A phenylalanine near the start of trafficking protein particle complex subunit 6A lies against three side chains of a 73-residue helical minibinder. That subunit is our target, and the site is mostly helical, mixing nonpolar residues with charged ones. Every structure and binding verdict here comes from computation, not experiment.

Target sequence: MADTVLFEFLHTEMVAELWAHDPDPGPGGQKMSLSVLEGMGFRVGQALGERLPRETLAFREELDVLKFLCKDLWVAVFQKQMDSLRTNHQGTYVLQDNSFPLLLPMASGLQYLEEAPKFLAFTCGLLRGALYTLGIESVVTASVAALPVCKFQVVIPKS

Starting binder: MSLEEVRKEALDKMKEFAEKEGGIRAFFLYAFLKDWLDDLVDLGVKDESEETKEELKKLFRRLIKFIEEALRQ

The predicted pose of the binder on its target:
């Protein structure tokens, strides 16, 4: 039980610290802080992707890698699986978590929905970094229509 | 205690936690903390402000206490 909240606590402290040290509170400053969070996620995601069992590299399709993210990676980070994986079969995937742990404090009414991006940027980077190490370049964005449901859109552009 | 020494103490505590848990989740937690604390030390060095360094030390000590709480459970 304590283990399940440790990352959530550390992540919340990380976000709070980054915004406390933002010397430029304007729109440009927020973009920089979100970029820093995504970058940290990317580096940790690369490391996590390198650590994952080699057996996952036996997947033959792009979809198999995305399924791995929804199961093995999500369990490693959030101790749960994603709730759904959808695709248009043209390189766009939507990964959905219906009770995303990093948004739960906002769901309790502590913060406004417009602040969601700062709690999602690291995870977007994490997904992108893991995919990169597994050989897939991607663009990852997140959206929240209703707290605490989060959708992560993964776009894998054609080479 | 220097910023680097408090950073090391925090990472040592997370390593102790990770050894107890094992597996890929333990690896993830350690990698996350290490990357974050390395970035914060860079900030403290770059800023060269003693106030910033002391603020970071306070943060690191708070993180150590939370990790110690997690170890007890």
């Amino acid at each position: 039980m304590a283990d399940t909240v440790l990352f959530e606590f550390l992540h919340t402290e990380m976000v709070a610290e980054l915004w406390a040290h933002d010397p430029d509170p304007g729109p440009g400053g927020q973009k920089m802080s979100l970029s820093v969070l995504e970058g940290m996620g990317f580096r940790v995601g690369q490391a996590l992707g390198e650590r994952l069992p080699r057996e996952t590299l036996a997947f033959r399709e792009e979809l198999d890698v995305l399924k791995f993210l929804c199961k093995d990676l999500w369990v490693a980070v959030f101790q749960k699986q994603m709730d759904s994986l959808r695709t248009n079969h043209q390189g766009t995937y939507v990964l959905q978590d219906n009770s995303f742990p990093l948004l739960l404090p906002m769901a309790s009414g502590l913060q406004y929905l417009e602040e969601a991006p700062k709690f999602l940027a690291f995870t977007c980077g994490l997904l992108r970094g893991a995919l990169y190490t597994l050989g897939i370049e991607s663009v990852v964005t997140a959206s929240v229509a209703a707290l605490p449901v989060c959708k992560f859109q993964v776009v894998i552009p054609k080479s | 205690m220097s910023l680097e020494e408090v950073r090391k103490e925090a990472l040592d505590k997370m390593k102790e936690f990770a050894e107890k848990e094992g597996g890929i989740r333990a690896f993830f937690l350690y990698a996350f903390l290490k990357d974050w604390l390395d970035d914060l030390v860079d900030l403290g060095v770059k800023d060269e402000s003693e106030e910033t360094k002391e603020e970071l030390k306070k943060l690191f000590r708070r993180l150590i206490k939370f990790i110690e709480e997690a170890l007890r459970q």

The phenylalanine is target F7, met by F28, L29 and F32 on the binder's second helix. Each design edits the running best, which at first is the starting binder.

What is your verdict on F32Y: a help, a hindrance, or neither? Result: a large predicted hindrance. Binder F32 nestles among target F7, L10, M14 and F122, whereas the tyrosine version cannot be placed reliably on the target. The added hydroxyl probably suits these greasy surroundings poorly.

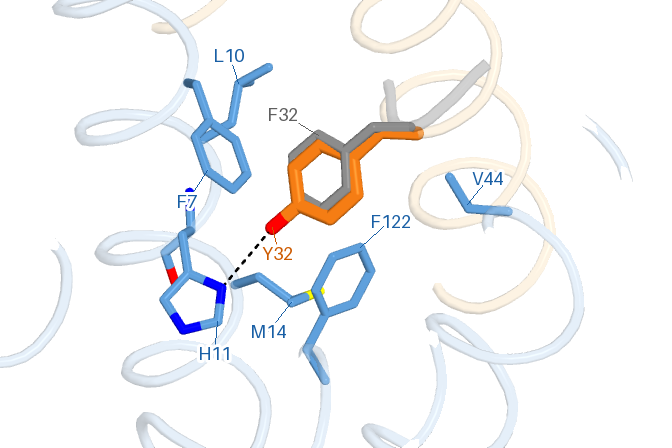
F32Y is shown near target F7, L10, M14 and F122, with the old side chain gray, the new one orange and target residues blue. Here and below, any dashes link polar atoms that lie close in one sampled model; the text follows the consensus of the predictions, so the two can differ.

Should you expect F66A to boost binding? Result: no, expect a decline. On the third helix, binder F66 rests against target L6 and F9, while alanine reaches only F9. Binder I24 and D35 also lose some packing, although binder L63 gains target L10.

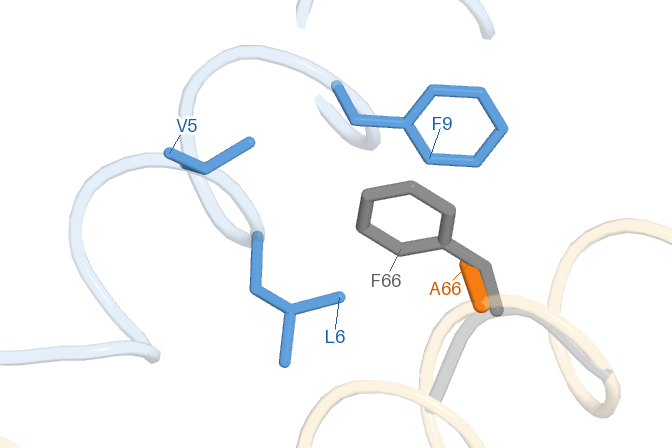
F66A is shown with target V5, L6 and F9.

Weaker or stronger: the binder with F32Q? Result: much weaker, by prediction. The ring's contacts with target F7, L10, M14 and F122 give way to an uncertain binding arrangement. Glutamine and tyrosine differ in shape but both bring polar groups, suggesting that this patch prefers a wholly nonpolar partner.

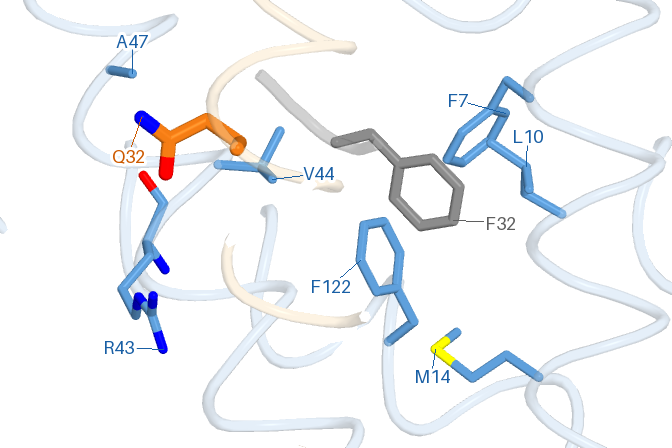
F32Q is shown amid target F7, L10, M14 and F122.

Does Q73L help, hinder, or do neither? Result: neither, really, in the model. The binder's terminal glutamine only grazes target A2. Leucine settles against it, while binder D35 loses its packing with target R43. A contact between two chain ends may be worth little, and the edit is not kept.

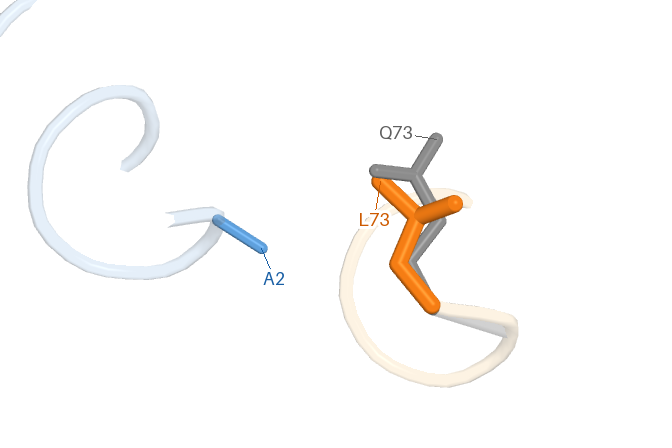
Q73L is shown beside target A2.

Is a boost likely from F66M? Result: no, a decline is predicted. Methionine touches target L6 and F9, just as phenylalanine does. Elsewhere, binder F17 loses target L6, while binder F32, L59 and L63 gain contacts. These mixed shifts do not clearly explain the decline.

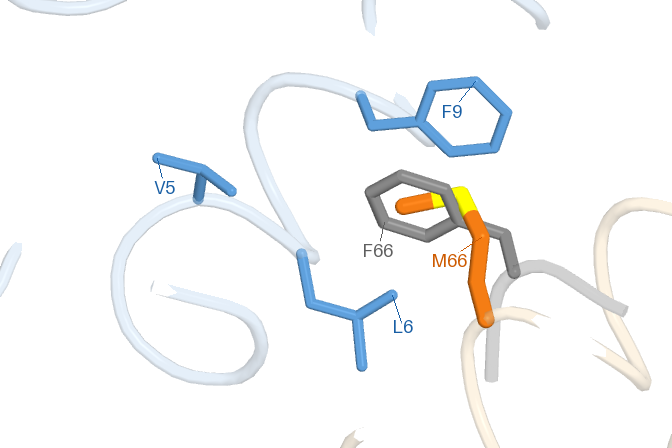
F66M is shown with target V5, L6 and F9.

Is the binder weaker or stronger with F28E? Result: predicted to be far weaker. Binder F28 fits among target F7, V44, L48 and V77, and with glutamate no dependable complex emerges. The likely cost is taking a charge out of water into a nonpolar hollow.

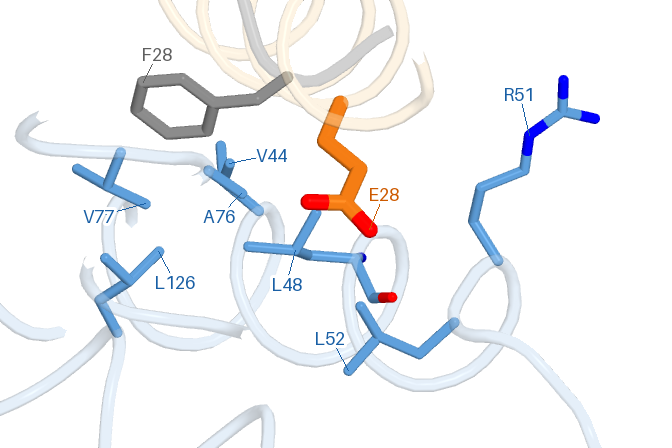
F28E, laid onto the earlier design's pose, is shown with target V44, L48, V77 and L126.

How would you judge F28Y: help, hindrance, or neither? Result: a large hindrance, as computed. Tyrosine retains the ring that meets target F7, V44, L48 and V77, yet the binder's placement becomes uncertain. The hollow may have neither room nor a hydrogen-bond partner for a hydroxyl.

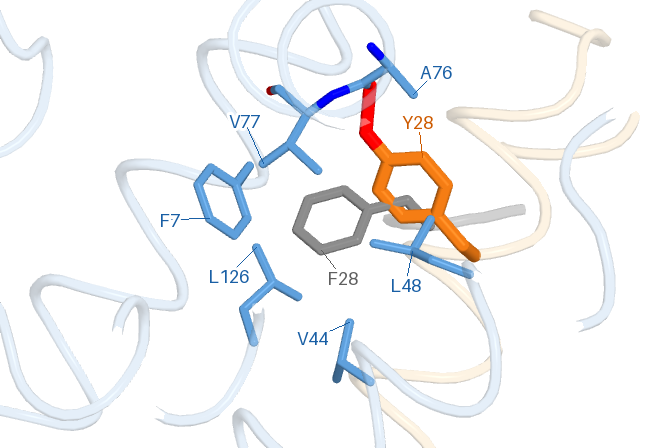
F28Y is shown among target F7, V44, L48 and V77.

Should you expect E55R to boost binding? Result: yes, a boost is predicted. On the third helix, binder E55 hardly reaches target H21. Arginine lies against that histidine, hydrogen-bonds to it and forms a salt bridge with target E17. Farther off, binder F28 gains target F122, while binder R25 and D35 give up some contacts. A long positive side chain facing an acidic residue plausibly accounts for the gain, and this design becomes the running best.

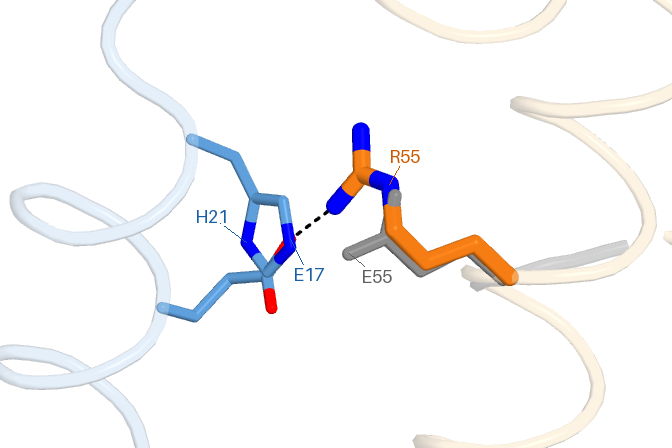
E55R is shown with target E17 and H21.

Weaker or stronger with F27S? Result: weaker, in the prediction. Binder F27, on the second helix, covers target A47, L48 and R51, but serine merely brushes R51. Binder I24 also loses R51, and binder F28 loses target F122. A small polar side chain probably leaves too much of this surface bare.

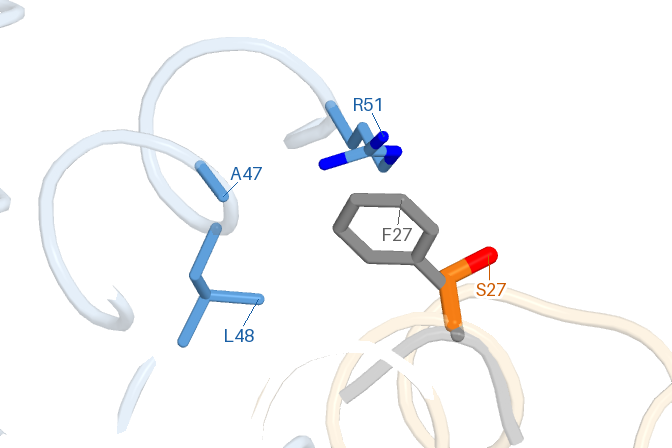
F27S is shown beside target A47, L48 and R51.

With E55R in place, is F28Y a help, a hindrance, or neither? Result: again a large predicted hindrance. The phenylalanine now touches target F122 as well as F7, V44, L48 and V77, and tyrosine once more yields no trustworthy placement. The new salt bridge apparently cannot compensate.

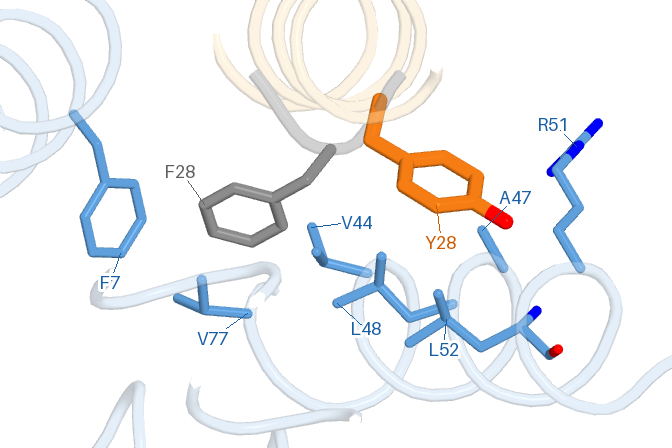
F28Y is shown with target F7, V44, L48 and V77.

Would you expect a boost from F66K? Result: no, expect essentially no change. Lysine keeps the contact with target F9, perhaps through its hydrocarbon stem, and lets go of target L6. The running best stays as it is.

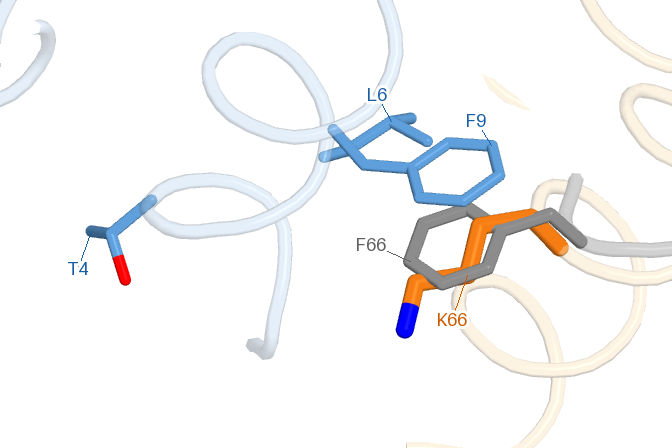
F66K is shown near target T4, L6 and F9.

Does L43R make binding weaker or stronger? Result: stronger, as modelled. Binder L43, on the second helix, has no steady target contact, and arginine only skims target L18 and V36. Binder D39 trades its salt bridge with the target's own R43 for packing against target M40, and binder R25 regains packing with target A76. The contacts offer no clear reason for the gain. L43R joins E55R in the running best.

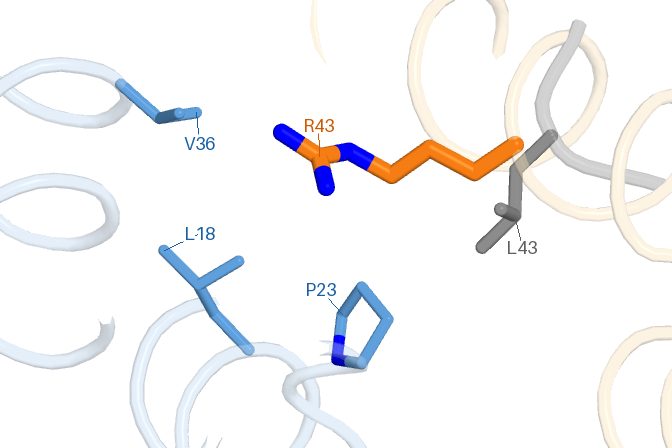
L43R is shown with target L18, P23 and V36.

What is your verdict on D39K? Result: a large predicted hindrance. On the second helix, binder D39 lies against target M40. Lysine loses that contact and puts a positive charge close to target R43, so repulsion is the likely cause.

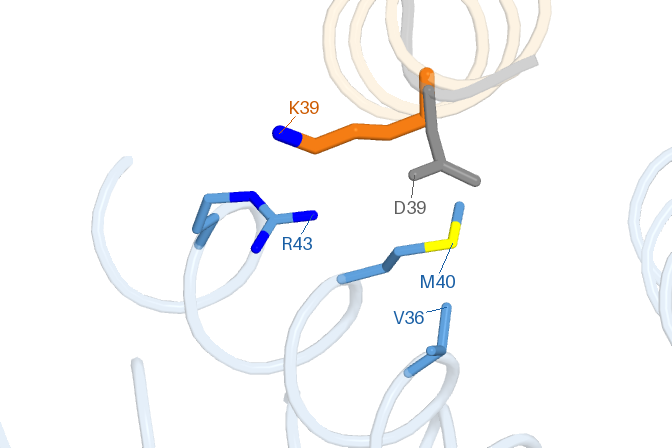
D39K is shown near target V36, M40 and R43.

Should F28V boost binding? Result: no, expect a steep decline. Binder F28 now reaches target F7, V44, L48, V77, F122 and L126, of which valine retains only L48. Neighbouring binder F27 loses L48 too. Being nonpolar seems insufficient here, since the side chain probably must also fill the hollow.

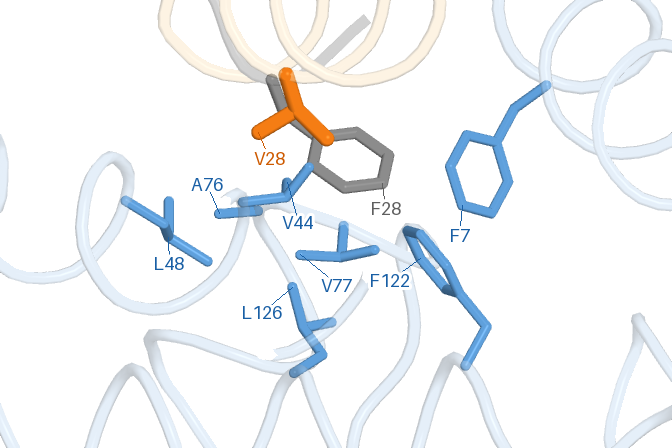
F28V is shown among target F7, V44, L48, V77, F122 and L126.

Weaker or stronger: the binder with A31V? Result: neither, by prediction. On the second helix, binder A31 scarcely meets target V44, and valine makes fuller contact. The extra bulk seems to fit without adding much, and the edit is not carried forward.

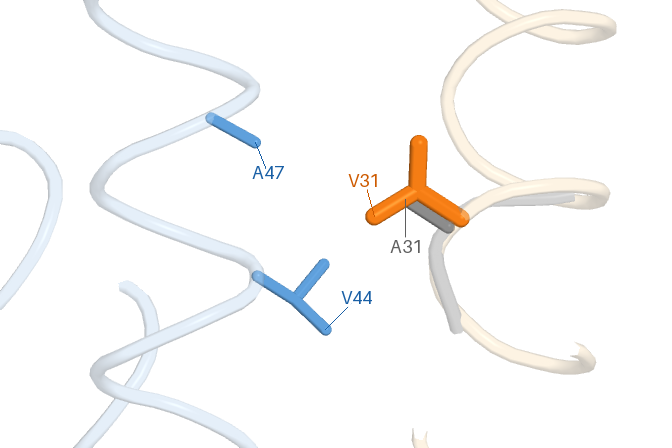
A31V is shown beside target V44 and A47.

Is F66E a help, a hindrance, or neither? Result: neither, as computed, so the running best stands. Glutamate keeps target F9 and drops target L6, while binder R25 loses a hydrogen bond to target Q79. The contacts do not explain why both charges are tolerated at position 66 when alanine and methionine fare worse, though those two are tested in an earlier binder.

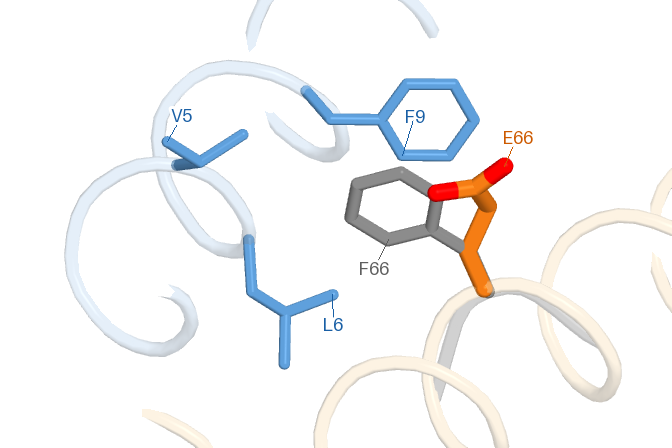
F66E is shown with target V5, L6 and F9.

The best design overall is E55R+L43R, with a confidently modelled interface and predicted binding far better than that of the starting binder.

Final binder: MSLEEVRKEALDKMKEFAEKEGGIRAFFLYAFLKDWLDDLVDRGVKDESEETKERLKKLFRRLIKFIEEALRQ

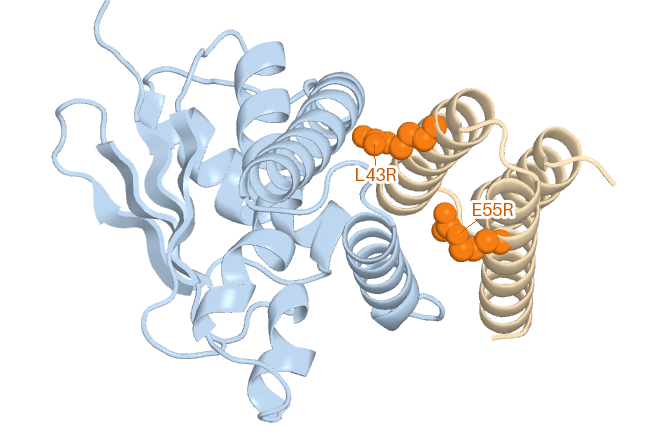
The whole final complex is shown with the target pale blue, the binder pale orange and the side chains of E55R+L43R as orange spheres.

For this target, the predictions favor large nonpolar rings on the binder's second helix: F28 in the hollow lined by target F7, V44, L48 and V77, F32 against target F7, L10, M14 and F122, and F27 across target A47, L48 and R51. Around that core they favor arginine at binder position 55, facing target E17 and H21, and at position 43, for less evident reasons. Binder R25, D35 and R62 form salt bridges with target D3, R43 and E13 respectively, though no edit tests their worth.

The predictions argue against polar groups at binder positions 28 and 32, even a single hydroxyl, against valine at 28 or serine at 27, and against a positive charge at 39 beside target R43. Position 66 accepts phenylalanine, lysine or glutamate but fares worse with alanine or methionine, and extra nonpolar contact at 31 or 73 brings no predicted gain.